# Tuning a nanobody against a bacterial response regulator domain

## The starting design and its site

The target was a bacterial response regulatory domain-containing protein, and the binder was a nanobody (VHH) of 124 residues.

Target sequence: MPGKILVVDDDPDILDAISMILESQGYTVATARDGIEGLATLKAENPDLMILDLMMPKMDGFAVCKELQDPRWAKYKDIPILILTSVREEASRRRYELETGLELDVDDYVEKPMSPDVLLERVGILIKKRKH

Starting nanobody: QVQLVESGGGLVQAGGSLRLSCAASGRTDDTVGMGWFRQAPGKEREFVAAINLYLDSTYYADSVKGRFTISRDNAKNTVYLQMNSLKPEDTAVYYCAALENISWFPSESDVAYWGQGTQVTVSS

Modelled complex:
Amino acid sequence: MPGKILVVDDDPDILDAISMILESQGYTVATARDGIEGLATLKAENPDLMILDLMMPKMDGFAVCKELQDPRWAKYKDIPILILTSVREEASRRRYELETGLELDVDDYVEKPMSPDVLLERVGILIKKRKH
Amino acid sequence: QVQLVESGGGLVQAGGSLRLSCAASGRTDDTVGMGWFRQAPGKEREFVAAINLYLDSTYYADSVKGRFTISRDNAKNTVYLQMNSLKPEDTAVYYCAALENISWFPSESDVAYWGQGTQVTVSS
């Protein structure tokens, strides 16, 4: 059984494209269009992996990462997080650390654009690790 | 349109406490957070505290962590800032803010509506 993946991105074309790629491999996909909906869907669906964009309205992906470090979310701490965003990784990590004093605690970081093969490889790695 | 009315400011001695209130009225369904900013004389307005209206998560500037507590009363559409262990450096005009976005560190760019402000003066 391949698993359930939550994809959080404000761009509906990105959600559709990623959903099609993941569903072609047998994953069940849930989607959300901002960080507030993303966290609500995380609770409701309890996925095996969350793919998270950083630049979103209402609640951005950085705020989602910070929220998930709160003890209230400890039940979901084992769900891996793959960042999928057009923001460069080193810039994101430096900015997050400078402004919060914390490390950006995510399991992988993939910059857009990416090939379907790269996405599927990275997702597969994270899904296998969690089920260990 | 959202209107924000602050109350509870005043003069207090160092080490004392004050509780600020901010009542919100109007259409608040696009508001994702509420919070407080402050501006001391001759300084830029700075973030103090915020609460996520959907998650009840709270956020604090480092300078107030452990001393200030933000909370809300959903039935009254009211947000509170409990300020304990006040210092002269906390002297400022405190503004209630309605946030249209939550970033991990709220800034003025996240604010859609401002209150008029209430003065807090902490004497030594």

Residues are numbered sequentially along each chain, without an antibody numbering scheme. All structures and outcomes here were computed, and none was checked by experiment.

The starting design sat across a target loop running from M56 to D60 and the helices beside it. In the binder's CDR1, V32 lay against target I36 and K58. In CDR2, Y54 also met target I36, while L55 rested on target M59 and E67 and made a backbone hydrogen bond to R72. Binder S57 hydrogen-bonded to target E67 and R72.

CDR3 followed the target loop. Binder N101 hydrogen-bonded to the backbone of target K58, and binder I102 paired its backbone with those of K58 and D60 while leaning on M59. Binder W104 spread over a helical patch formed by target F62, K66, R95, Y96, E99 and T100, with hydrogen bonds to K66 and E99.

Each trial was built on the current lead, the best design up to that point, and compared with it.

## CDR2 and the middle of CDR3

Trial 1 introduced S57->G/S103->Y and gave a poorer predicted binder. The variant could not be placed reliably on the target, so its new contacts were unknown. Glycine lacks the hydroxyl that binder S57 could offer target E67 and R72. Tyrosine added a large ring where binder S103 had only grazed target D60 and A63. Either lost hydrogen bonds or crowding could have been responsible.

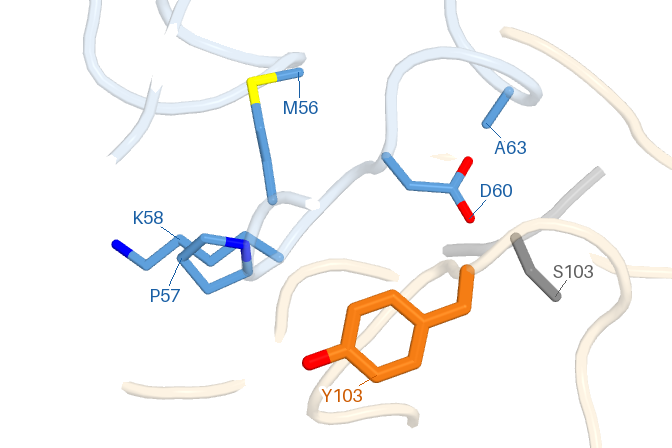
S103->Y near target M56, P57, K58, D60 and A63, with the old side chain in gray, the new one in orange and target residues in blue. Dashes in these pictures mark polar contacts in a single prediction; some don't hold up in repeat predictions, and the text doesn't count them.

In trial 2, S57->E alone also made a poorer predicted binder, again without a dependable pose. Serine's small hydroxyl can both donate and accept hydrogen bonds, which suits a spot between acidic target E67 and basic R72. Glutamate might pair with the arginine, but it is longer and would bring a negative charge close to E67. The site probably preferred something small and neutral.

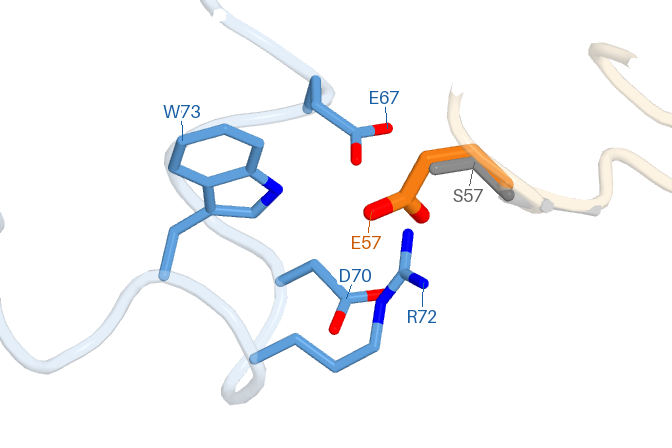
S57->E, with the variant laid onto the earlier design's pose, beside target E67, D70, R72 and W73.

Trial 3 combined S57->G/I102->Q, and the result was a poorer predicted binder whose position on the target was uncertain. The serine hydroxyl was missing once more. Glutamine could in principle keep the backbone bonds of binder I102, but it offered target M59 a polar neighbour in place of a hydrophobic one. The two effects could not be separated.

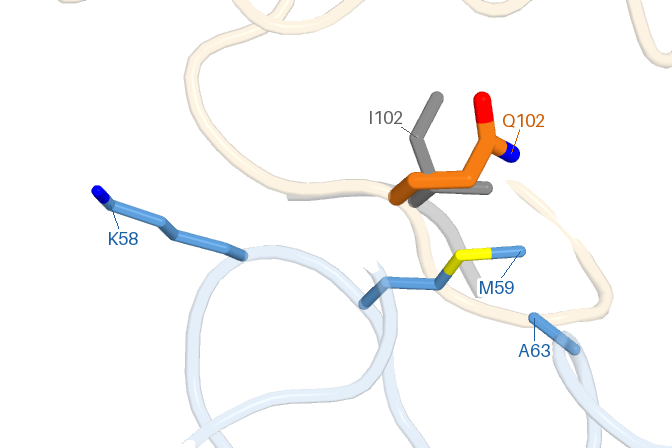
I102->Q with target K58, M59 and A63.

With N52->I/S103->A, trial 4 yielded a poorer predicted binder. Binder N52 had only brushed target M59, and binder S103 had been equally marginal at target D60 and A63. No reliable complex emerged, and such light contacts did not explain why. Both mutations removed polar groups, which may have helped to shape the binder's own loops.

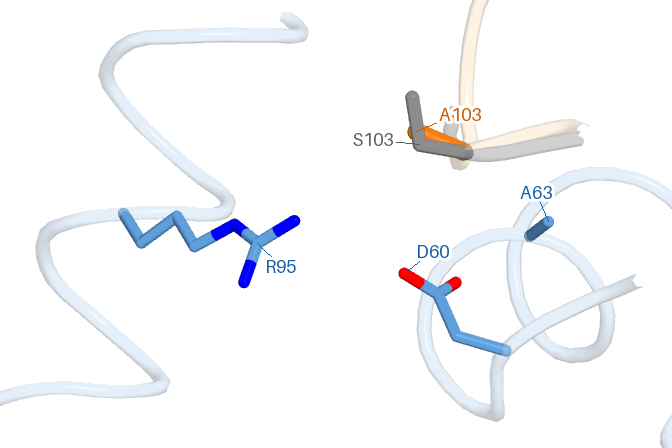
S103->A with target D60, A63 and R95.

Trial 5 tested N52->V/D56->K, a poorer predicted binder than the current lead. It too lacked a trustworthy pose. Binder D56 had sat at the fringe of target R72, so lysine may have turned a mild attraction into repulsion. Valine also replaced the polar N52 near target M59 and could have contributed. The starting design remained the current lead.

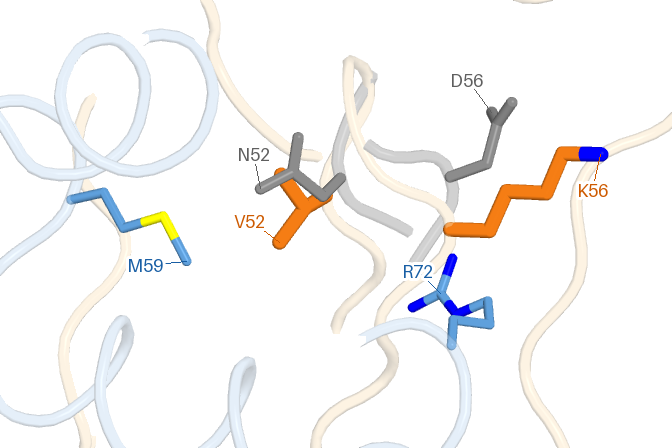
N52->V/D56->K with target M59 and R72.

## Around the target's K58 and M59

Trial 6 made the single mutation N101->L and produced a far better predicted binder. The asparagine had hydrogen-bonded to the backbone of target K58. Leucine gave up that bond and settled against the target's K58 and M59.

Although lysine ends in a charge, its stem is hydrocarbon, and beside a methionine it can form a good hydrophobic surface. Covering that surface was probably worth more than a hydrogen bond that water could also supply. This variant became the current lead.

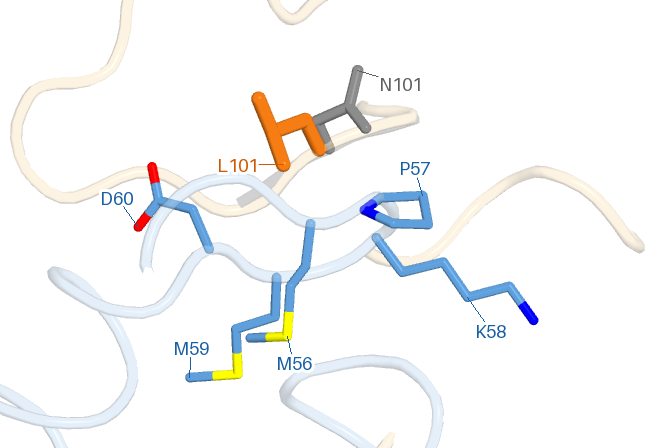
N101->L beside target M56, P57, K58, M59 and D60.

L55->V, in trial 7, left the design a poorer predicted binder. Valine kept the contact with target E67 and the backbone hydrogen bond to R72, but it no longer reached M59. Both side chains are hydrophobic, so the likely difference was length: leucine's extra carbon let it span the gap to the methionine.

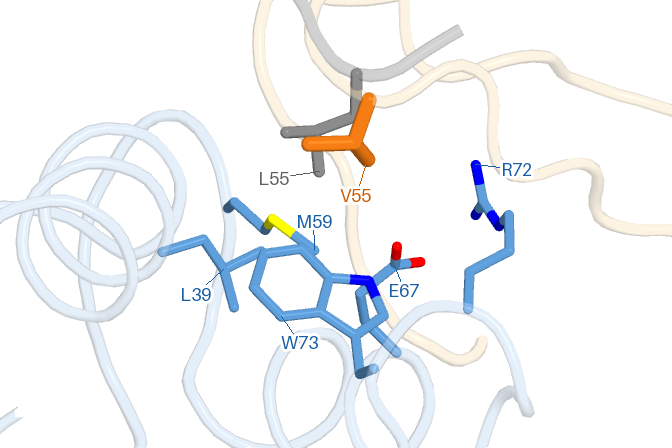
L55->V with target L39, M59, E67, R72 and W73.

A poorer predicted binder came from I102->L/S103->G in trial 8. Binder L102 kept the backbone pairing with target K58 and D60, and G103 stayed as lightly engaged with D60 and A63 as serine had been. However, both position 102 and the unchanged binder L101 lost contact with target M59. Different branching at 102 or added flexibility at 103 may have shifted CDR3. As in trial 7, the setback coincided with less cover for the methionine.

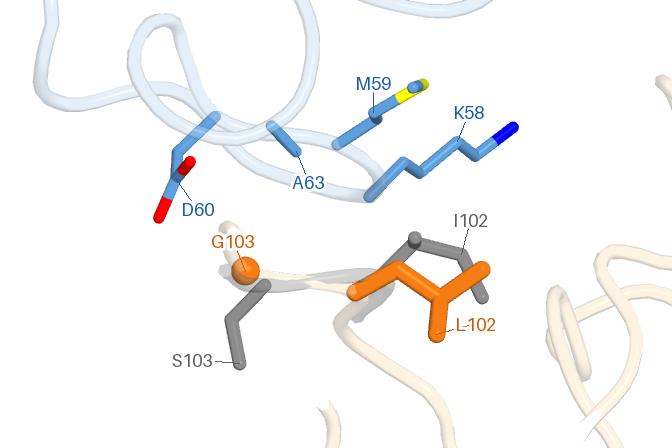
I102->L/S103->G with target K58, M59, D60 and A63.

Trial 9 brought in Y59->R/L101->D and gave a far poorer predicted binder. No convincing pose was found. Binder Y59 had only skimmed target E67, whereas binder L101 had lain against target K58 and M59. Aspartate might seem a natural partner for lysine, but here it would probably face a largely nonpolar surface, with target D60 nearby. The arginine could also have played a part.

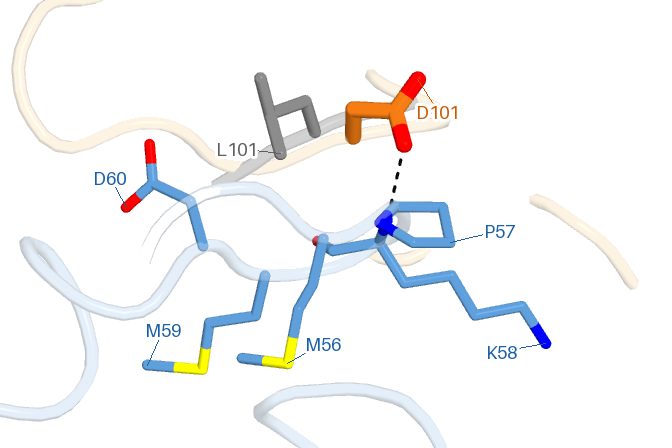
L101->D beside target M56, P57, K58, M59 and D60.

Trial 10 changed only that CDR3 position, with L101->S, and it too was a far poorer predicted binder. The model could not settle on a placement. Serine is uncharged, so removing leucine did harm even without adding a charge. Taken together, the asparagine, aspartate and serine variants suggested that target K58 and M59 favored a sizeable hydrophobic side chain here. The trial 6 design stayed the current lead.

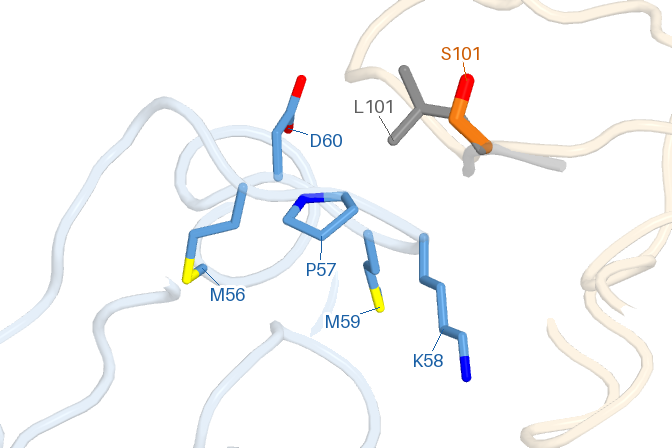
L101->S beside target M56, P57, K58, M59 and D60.

## CDR3 from the loop to the helical patch

In trial 11, I102->F/W104->Y made a better predicted binder. Phenylalanine preserved the backbone bonds to target K58 and D60 and the contact with M59. In the current lead, binder W104 had rested on target F62, Y96, E99 and T100. Tyrosine let go of E99, kept the others and added A63 and K66.

Unchanged residues gained contacts too. Binder Y59 met target K66, binder S103 hydrogen-bonded to target D60, and binder F105 reached target R95. The smaller ring at 104 may have let CDR3 sit closer, though neither mutation could be credited alone. Both were carried into the new current lead.

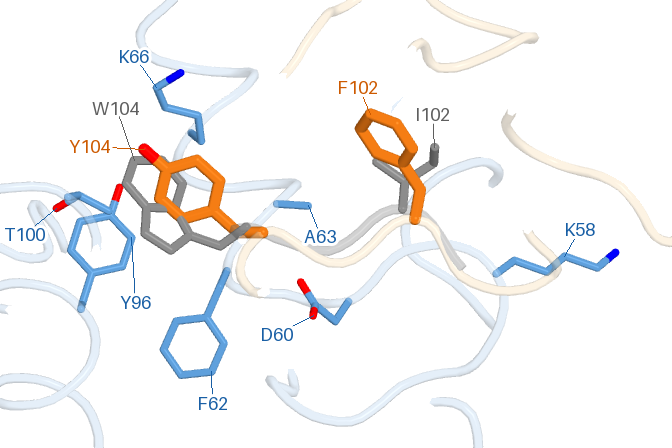
I102->F/W104->Y with target K58, D60, F62, A63, K66, Y96 and T100.

Trial 12 followed with Y104->L, and the outcome was a far better predicted binder. Leucine retained target F62, K66, Y96 and T100, dropped A63 and regained E99. Elsewhere, binder Y59 eased away from target K66.

This modest exchange of contacts did not account for so large a gain. One possibility was shape: a compact, branched side chain may nest between the target's aromatic rings and the stems of K66 and E99 better than a flat ring does. This design became the current lead.

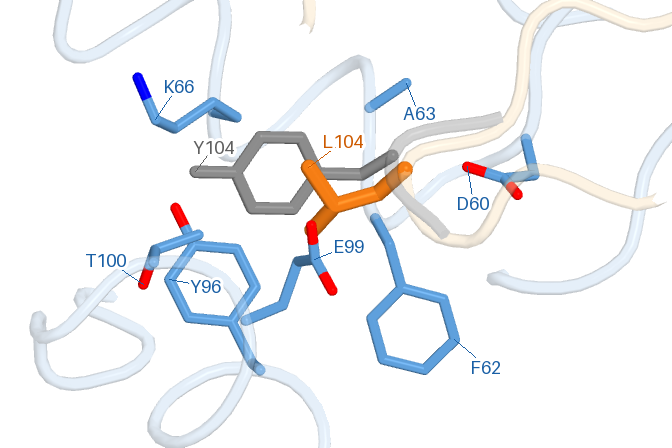
Y104->L with target D60, F62, A63, K66, Y96, E99 and T100.

N52->D/F102->A, in trial 13, was a far poorer predicted binder and had no reliable pose. In the current lead, binder F102 engaged the target mainly through its backbone bonds to K58 and D60. Alanine could still form those, but the ring may have helped hold the loop in shape. Meanwhile, aspartate at binder position 52 put a charge near the hydrophobic target residues I36 and M59. Either mutation might have unsettled the complex.

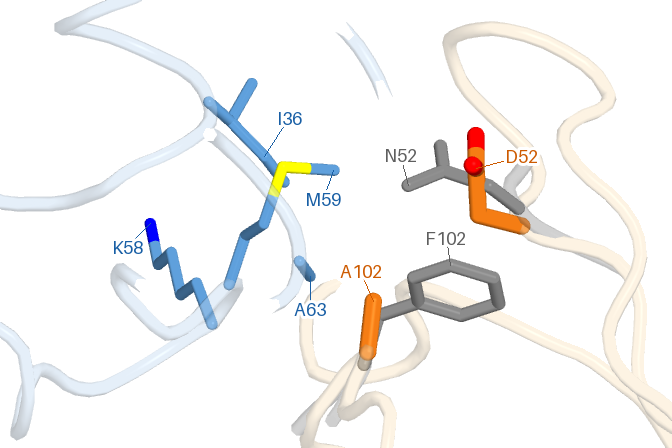
N52->D/F102->A with target I36, K58, M59 and A63.

## Aromatic residues flanking the site

Trial 14 tried Y59->I, which was neither a better nor a poorer predicted binder to any clear degree. The binder's tyrosine had lightly touched target A63 and K66, and isoleucine made a similarly faint contact with E99. Binder S57 lost its hydrogen bond to target R72 at no evident cost. Position 59 appeared to contribute little, and the mutation was not kept.

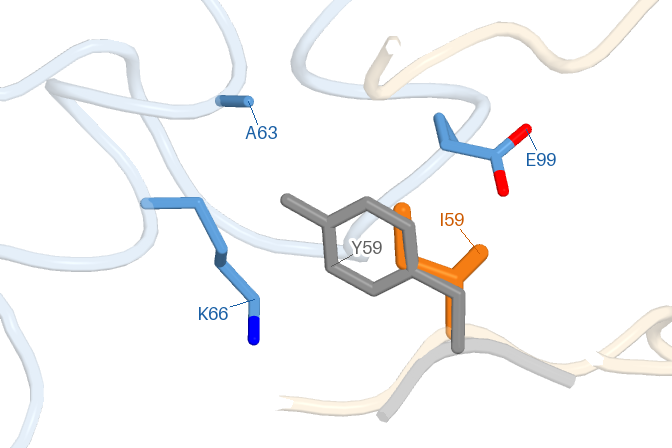
Y59->I with target A63, K66 and E99.

Trial 15 paired Y54->D/F105->L and gave a far poorer predicted binder. Binder D54 still met target I36, but now set a charge against that hydrophobic side chain. Binder F105 had covered target F62, R95 and E99, whereas leucine reached only E99. An aromatic ring can lie against both phenylalanine and arginine, which may be why leucine fell short.

Binder L101 also lost contact with target P57, and binder S103 lost its hydrogen bond to target D60. Binder Y59 regained target K66, which evidently did not compensate. Neither mutation was tested alone, so the blame could not be assigned.

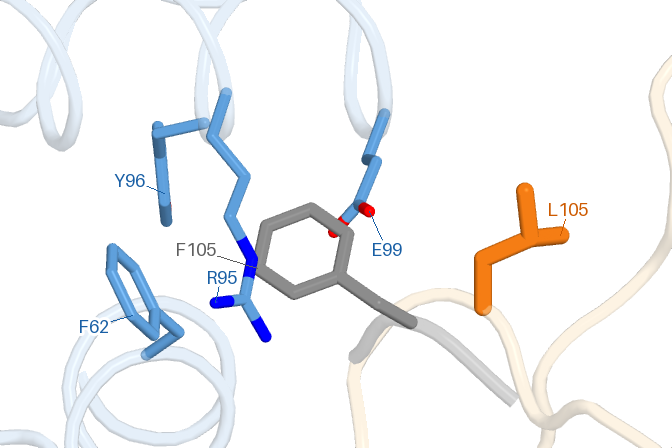
F105->L with target F62, R95, Y96 and E99.

## The final complex

The best design overall came from trial 12 and differed from the start by N101->L/I102->F/W104->L, all in CDR3. It was a far better predicted binder than the starting nanobody, and its interface was modelled with confidence.

Final nanobody: QVQLVESGGGLVQAGGSLRLSCAASGRTDDTVGMGWFRQAPGKEREFVAAINLYLDSTYYADSVKGRFTISRDNAKNTVYLQMNSLKPEDTAVYYCAALELFSLFPSESDVAYWGQGTQVTVSS

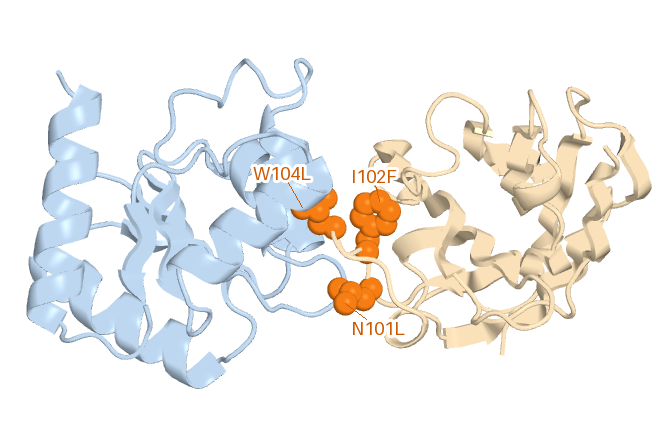
The whole final complex, with the target in pale blue, the binder in pale orange and the side chains that differ from the start as orange spheres.

## What this target wants from a binder

The predictions favored hydrophobic side chains of the right shape at two places. Leucine at binder position 101 covered target P57, K58 and M59, and leucine at 104 fitted among target F62, K66, Y96, E99 and T100. These had the clearest support, since each came from a single mutation.

Between them, binder F102 paired its backbone with target K58 and D60, and S103 hydrogen-bonded to D60. Binder F105 extended the interface over target F62, R95 and E99. The case for these side chains was less direct, because they were only ever changed alongside others.

In CDR2, the predictions favored leucine at 55, long enough to reach target M59, and a small polar serine at 57 beside target E67 and R72. Binder Y54 covered target I36, and V32 in CDR1 met target K58. Binder position 59 accepted either tyrosine or isoleucine.

The predictions argued against polar residues at binder position 101, a shorter side chain at 55 and glutamate at 57, and they preferred leucine to a ring at 104. Every variant that added or reversed a charge fared worse, although most also carried another mutation. Despite the many charged residues at this site, the modelled complexes favored covering its nonpolar surfaces while keeping the backbone pairing with the target loop.